A lone tryptophan sits on a strand of the target, the cell division protein BolA from Acidithiobacillaceae, in a site that combines charged side chains, a pair of leucines and an alanine-rich helix. The binder is a 117-residue nanobody, numbered sequentially along its chain rather than by an antibody scheme. Every structure and change in binding below is computed, and none has been checked by experiment.

Target sequence: MSKTLLEKALREALTPELLEVRDRTEAHAGHSGASEGGHYELTVVSRRFEGLSALDRHRLVYDVSARIPHIHALAIRAWTPDEHAQRAARRSTGRSRPVVL

Starting nanobody: EVQLVESGGGLVQPGGSLTLSCAASGFTVISNIMAWYRQAPGKKRELVAYILSDGFRNYMKSVKGRFTISRDNAKNSVYLQMNSLRAEDTAVYYCAAHDSRTYREYWGQGTLVTVSS

Co-folded model of the target and the binder:
Amino acid sequence: MSKTLLEKALREALTPELLEVRDRTEAHAGHSGASEGGHYELTVVSRRFEGLSALDRHRLVYDVSARIPHIHALAIRAWTPDEHAQRAARRSTGRSRPVVL
Amino acid sequence: EVQLVESGGGLVQPGGSLTLSCAASGFTVISNIMAWYRQAPGKKRELVAYILSDGFRNYMKSVKGRFTISRDNAKNSVYLQMNSLRAEDTAVYYCAAHDSRTYREYWGQGTLVTVSS
């Protein structure tokens, strides 16, 4: 419910090329089974972040998220498509042997 | 299951051209970020080019103006047209996808490009 509303709002506002919304509420549940609000981890890849500092990107994401009820906390990763593609180059592929030319 | 299969690598002289192909199955190329990476012996893998779902393209500086990424939605395939090849372009080239629905990255097996006289 809040996850779906958050996804919709982020897609409409930021037109992300990639969007991951992970519900981590159970990992952060307090002393009761009833949560005051959800904990979400966001990965947002958008050209709208080009030229923006990390703080400005987080502000944009928070501004979009502010209207969604029952959000307690957000952990945000906000990248441009170029930054995301560059990060993928460094990830392990399982084919780490040198190429024989 | 998702598969990416590269083809079109080979031996070419400096200044020559090659077209690399990446055939995708198990997902649609138009809906995802598609990219080409390359790795030369003893070097780190590096981004060459990518294409976004709306057709926006970007290239690493050293290949800009020489290489063109494109896709064919009917064949569910992505291409890298490589012109004006140089010795430093010698590498294994990998097709990669980031599935926007599952957030997983998928990689092909690689295709070897050798630029030599």

At the start, the binder's framework residues Y37, L47 and W107 lie against the target helix around A85 and A88. CDR2 covers target E17, R47, P81 and D82, while CDR3 reaches L18, E20, H84 and R91. Each mutant is built on the best design so far, the incumbent, and compared with it.

## Mutant 1: L52H+D54Q

The predicted classification of L52H+D54Q is strongly affinity-reducing. In the incumbent's CDR2, L52 rests against target E17, R47 and P81, and D54 forms a salt bridge with R47. The mutant cannot be placed reliably, so I can only infer that losing a hydrophobic contact and a charge pair together is costly. The starting design stays.

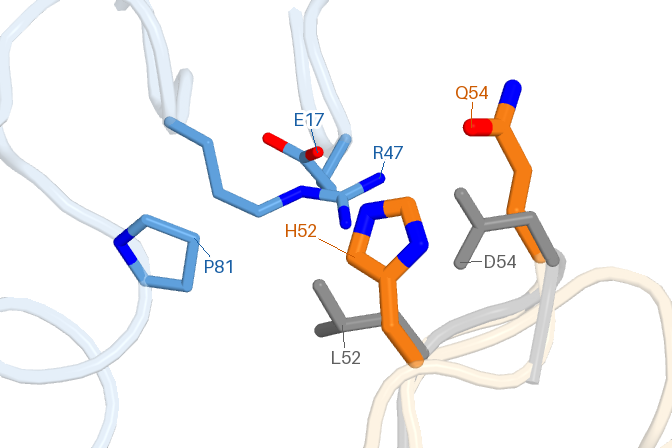
L52H+D54Q overlaid on the earlier pose near target E17, R47 and P81, with old side chains gray, new ones orange and target residues blue. These views use one predicted model apiece and draw its polar contacts as dashes; the text follows the consensus of the predictions, so the two can differ.

## Mutant 2: N58K+Y103H

The N58K+Y103H variant's predicted grip is about as tight as before. In CDR2, K58 turns a hydrogen bond to target D82 into a salt bridge. In CDR3, H103 keeps the contact with target E20 and adds a hydrogen bond to the L19 backbone, and the pose shifts. The new polar contacts may only repay the cost of displacing water. Neither mutation is kept.

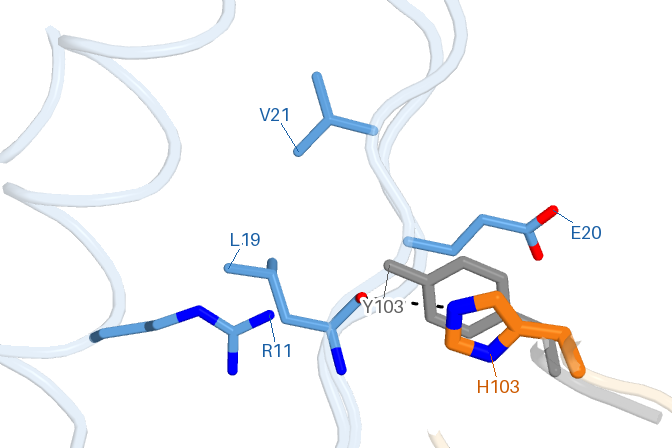
Y103H beside target R11, L19, E20 and V21.

## Mutant 3: T102K+Y103N

Once T102K+Y103N is made, the modelled interaction is strengthened. T102 has no steady partner, and K102 only grazes target L18 and E20. N103, however, lies against L18 and T43, makes a backbone hydrogen bond to E20 and hydrogen-bonds to R91.

The binder also resettles: its S100 pairs backbone to backbone with target L19, its I33 and H98 leave L18, and its R101 approaches the like-charged target R11. Better pairing along the strand plausibly outweighs those costs, though neither mutation can be credited alone. This becomes the incumbent.

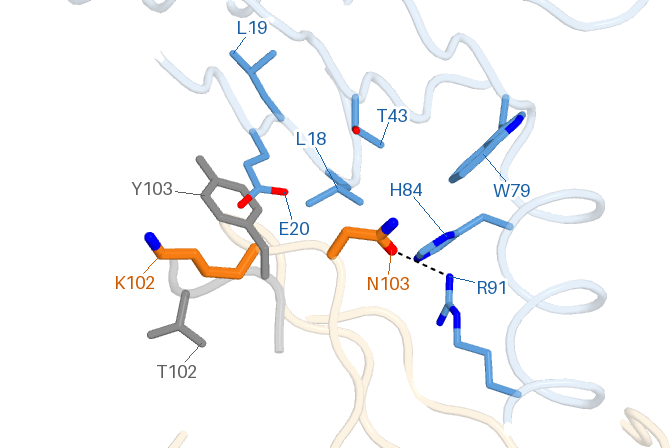
T102K+Y103N among target L18, L19, E20, T43, W79, H84 and R91.

## Mutant 4: N58P+D99E

Note on N58P+D99E: predicted binding goes down sharply. Binder N58 and D99 only brush target D82 and L18, respectively, so their contacts don't explain why no dependable pose remains. Proline may distort the CDR2 backbone, or the longer glutamate may disturb CDR3. Both are dropped.

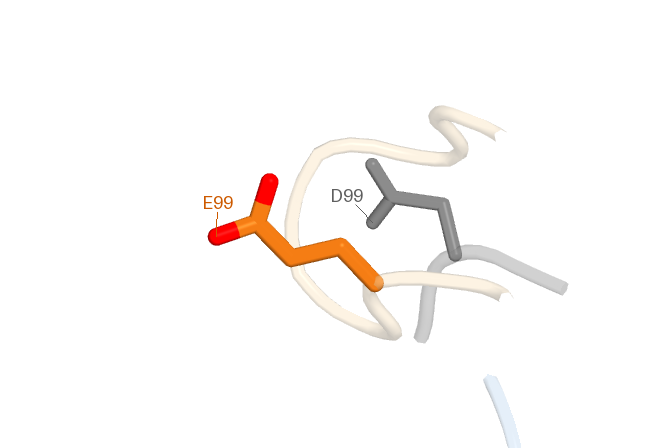
D99E, with no target residue close enough to draw.

## Mutant 5: L52D+F56G

Against the target, L52D+F56G is expected to make a far worse binder. Binder L52 and F56 both lean on target R47, and the mutant finds no convincing position. Glycine removes the ring, while aspartate would put a negative charge near target E17. Either could undo this CDR2 patch, and the incumbent stands.

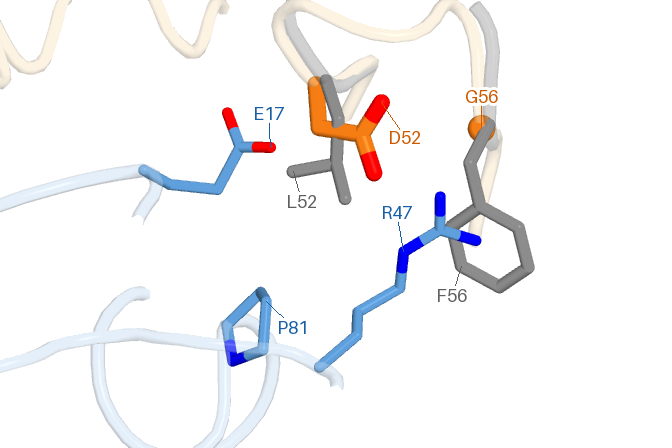
L52D+F56G overlaid on the earlier pose, with target E17, R47 and P81.

## Mutant 6: D54S+S100T

For D54S+S100T, the computed classification is affinity-neutral. Binder T100 retains serine's backbone pairing with target L19, while S54 gives up the salt bridge to R47. That bridge looks dispensable here, although a new hydrogen bond from binder N103 to target H84 may compensate. The pair is not carried forward.

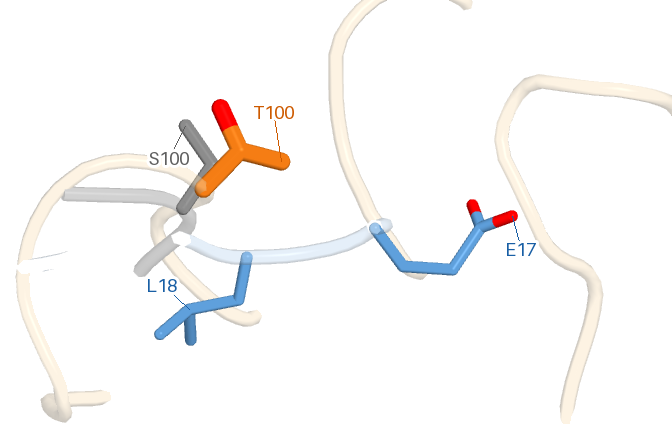
S100T next to target E17 and L18.

## Mutant 7: F56Y+N103I

The F56Y+N103I variant's modelled grip is no tighter or looser to speak of. Binder Y56 still offers target R47 an aromatic ring. I103 loses asparagine's hydrogen bonds but nestles against target T43, W79 and R91, which suggests a roughly even trade of polar for hydrophobic contact. The incumbent is unchanged.

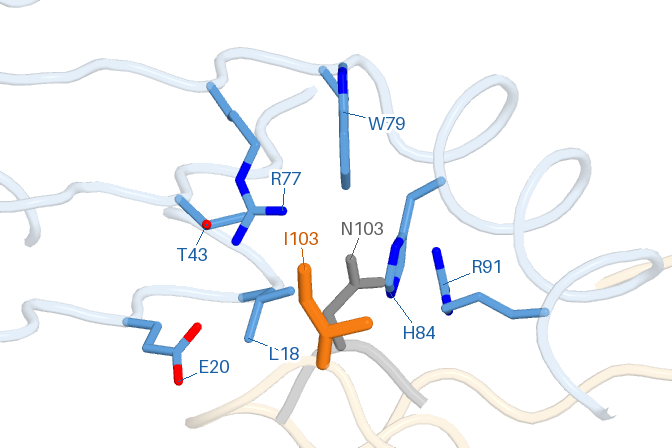
N103I among target L18, E20, T43, R77, W79, H84 and R91.

## Mutant 8: H98L+E105I

Once H98L+E105I is made, the predicted interaction is badly undermined. In the incumbent's CDR3, H98 touches target H84 and A85, while E105 lies along A88 and forms a salt bridge with R91. The mutant has no trustworthy pose. Aliphatic replacements probably suit this partly polar stretch of helix poorly, and neither is kept.

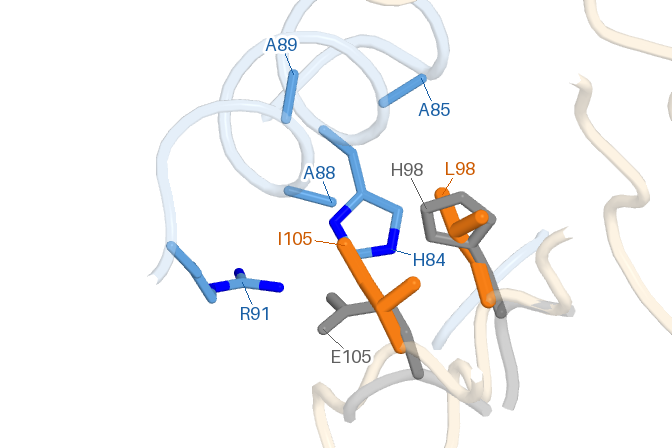
H98L+E105I overlaid on the earlier pose, with target H84, A85, A88, A89 and R91.

## Mutant 9: Y50N+L52E

Y50N+L52E makes for a much worse predicted binder. In CDR2, Y50 covers target P81, D82 and A85 and hydrogen-bonds to D82. Asparagine cannot fill that space, and E52 would bring an acid toward target E17. These are inferences, since the mutant's placement is uncertain. Y50 and L52 stay.

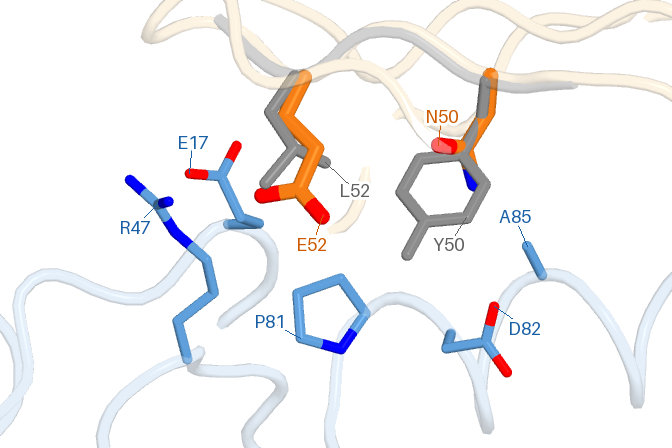
Y50N+L52E overlaid on the earlier pose, with target E17, R47, P81, D82 and A85.

## Mutant 10: S100T+N103Y

Note on S100T+N103Y: computed binding goes up. Binder Y103 keeps the hydrogen bonds to target E20 and R91 while spreading its ring across T43, R77, W79, H84 and R91. T100 holds the L19 pairing and adds contact with target E17. Binder K102 also settles onto E20, and binder R101 no longer crowds target R11.

Tyrosine seems to combine isoleucine's packing with asparagine's hydrogen bonding, though T100 may contribute. Context matters, since the starting design's Y103 rests only on E20. This is the new incumbent.

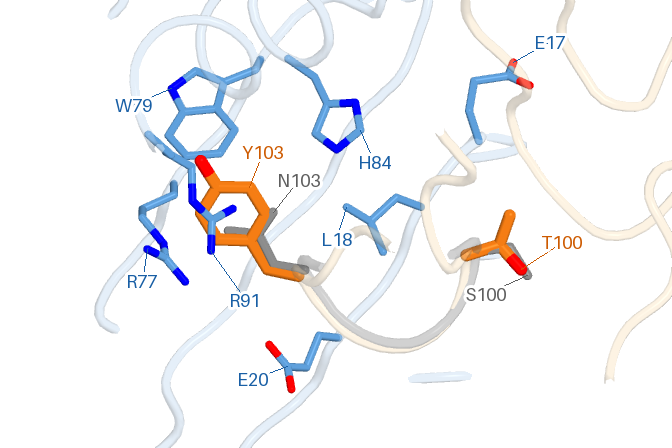
S100T+N103Y among target E17, L18, E20, R77, W79, H84 and R91.

## Mutant 11: I30S+N32Y

The predicted classification of I30S+N32Y is affinity-enhancing. Neither CDR1 position has a lasting target contact before or after, and the only addition is binder Y37 packing against target A85. The contacts don't really explain the gain, which may come indirectly from loop shape. Both mutations join the incumbent.

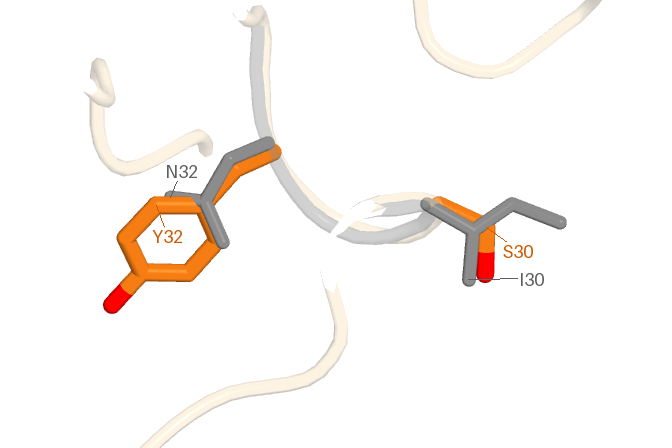
I30S+N32Y, with no target residue near enough to show.

## Mutant 12: Y50R+F56V

The Y50R+F56V variant's expected grip is far looser than before. CDR2 loses the ring over target P81, D82 and A85 along with the ring against R47, and no reliable pose emerges. Arginine could in principle pair with D82, but that apparently cannot make up for the lost aromatic surface. The incumbent holds.

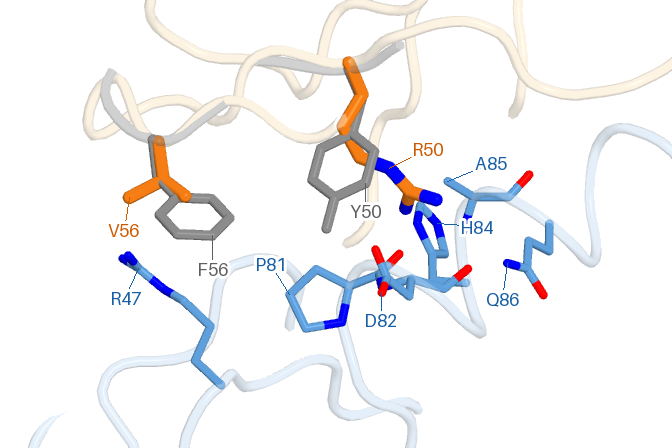
Y50R+F56V overlaid on the earlier pose, with target R47, P81, D82, H84, A85 and Q86.

## Mutant 13: T100N+K102Y

With T100N+K102Y in place, the modelled interaction is severely undermined. In the incumbent, T100 meets target E17 and L19, and K102 lies against E20. The mutant cannot be positioned with confidence. My guess is that the strand pairing is disturbed or the positive charge near E20 is missed. Both mutations are discarded.

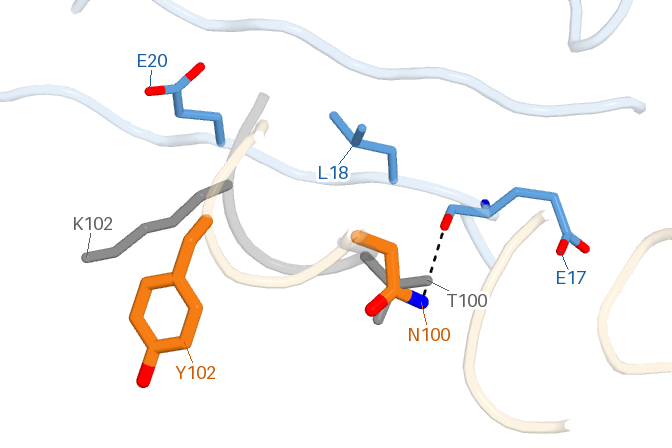
T100N+K102Y beside target E17, L18 and E20.

## Mutant 14: I33K+H98S

Note on I33K+H98S: predicted binding falls steeply. Binder I33, in CDR1, contacts target E17, and H98 contacts H84. Without a credible mutant pose the cause is open: lysine may be costly to bury even near an acid, and serine may leave a gap. The incumbent remains.

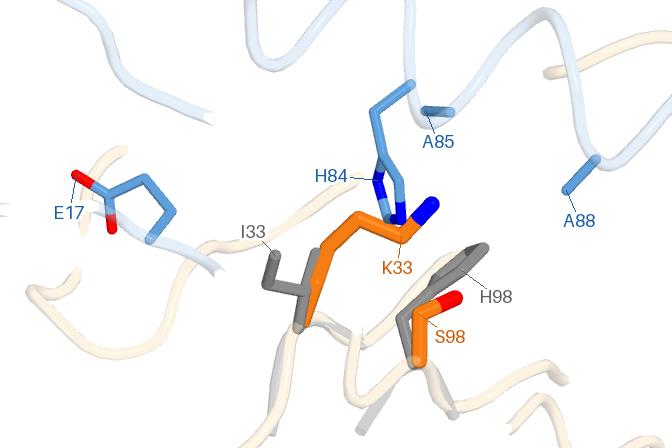
I33K+H98S overlaid on the earlier pose, with target E17, H84, A85 and A88.

## Mutant 15: Y50F+N58R

Against the target, Y50F+N58R makes for an essentially unchanged binder, as modelled. F50 still covers target P81, D82 and A85 but loses the hydrogen bond to D82. Binder R58 swaps its own hydrogen bond for salt bridges with target E50 and D82. The ring probably matters more than the hydroxyl, unless arginine masks a loss. Neither is adopted.

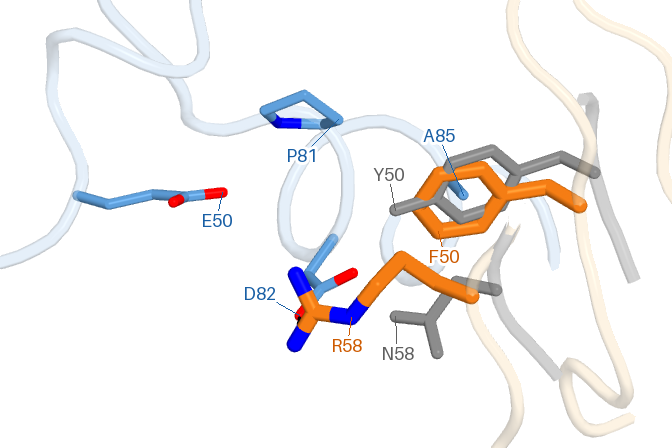
Y50F+N58R beside target E50, P81, D82 and A85.

## Mutant 16: R101S+Y106H

R101S+Y106H is classified as affinity-neutral in the prediction. Binder position 101 only skims the target near L19 and E20 with either side chain, and H106 loses tyrosine's faint touch on target L101. Both CDR3 side chains appear peripheral, and the incumbent stays.

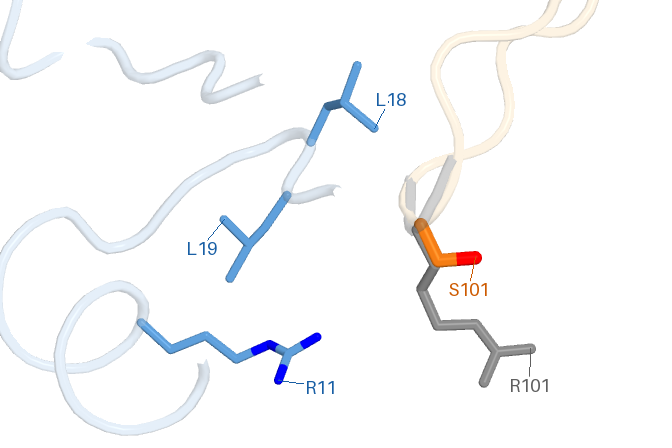
R101S near target R11, L18 and L19.

## What this target wants

The best design of the series is mutant 11, which differs from the start by I30S+N32Y+S100T+T102K. It is predicted to bind far better than the start, with a confidently modelled interface.

Final sequence: EVQLVESGGGLVQPGGSLTLSCAASGFTVSSYIMAWYRQAPGKKRELVAYILSDGFRNYMKSVKGRFTISRDNAKNSVYLQMNSLRAEDTAVYYCAAHDTRKYREYWGQGTLVTVSS

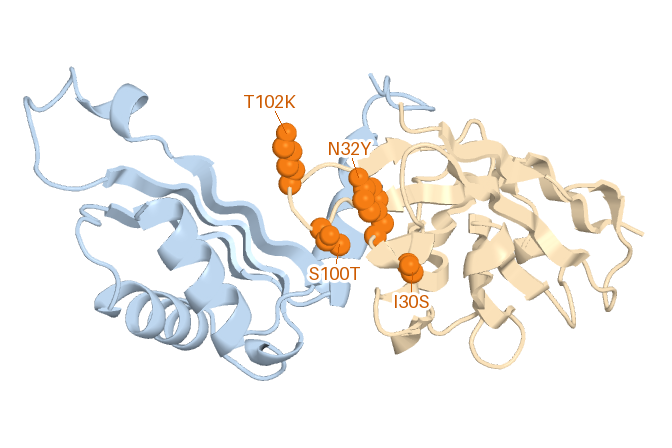
The final complex, with the target pale blue, the binder pale orange and side chains that differ from the start as orange spheres.

The predictions favor a CDR3 whose backbone bonds to target L19 and E20, with T100 and K102 alongside and Y103 reaching W79 and R91. Binder H98 and E105 meet target H84 and R91, while framework Y37, L47 and W107 cover the helix alanines. In CDR1, S30 with Y32 is favored despite making no steady contact.

In CDR2, they favor aromatic rings at 50 and 56 and leucine at 52, covering target P81 and R47. Phenylalanine and tyrosine both serve in the pairs tested, and binder positions 54, 58, 101 and 106 accept some polar substitutions without gain.

They disfavor polar or acidic residues at 52, loss of the CDR2 rings, replacement of H98 along with I33 or E105, and the pairs N58P+D99E and T100N+K102Y. Every mutant carries two mutations, so these warnings apply most firmly to the combinations tried.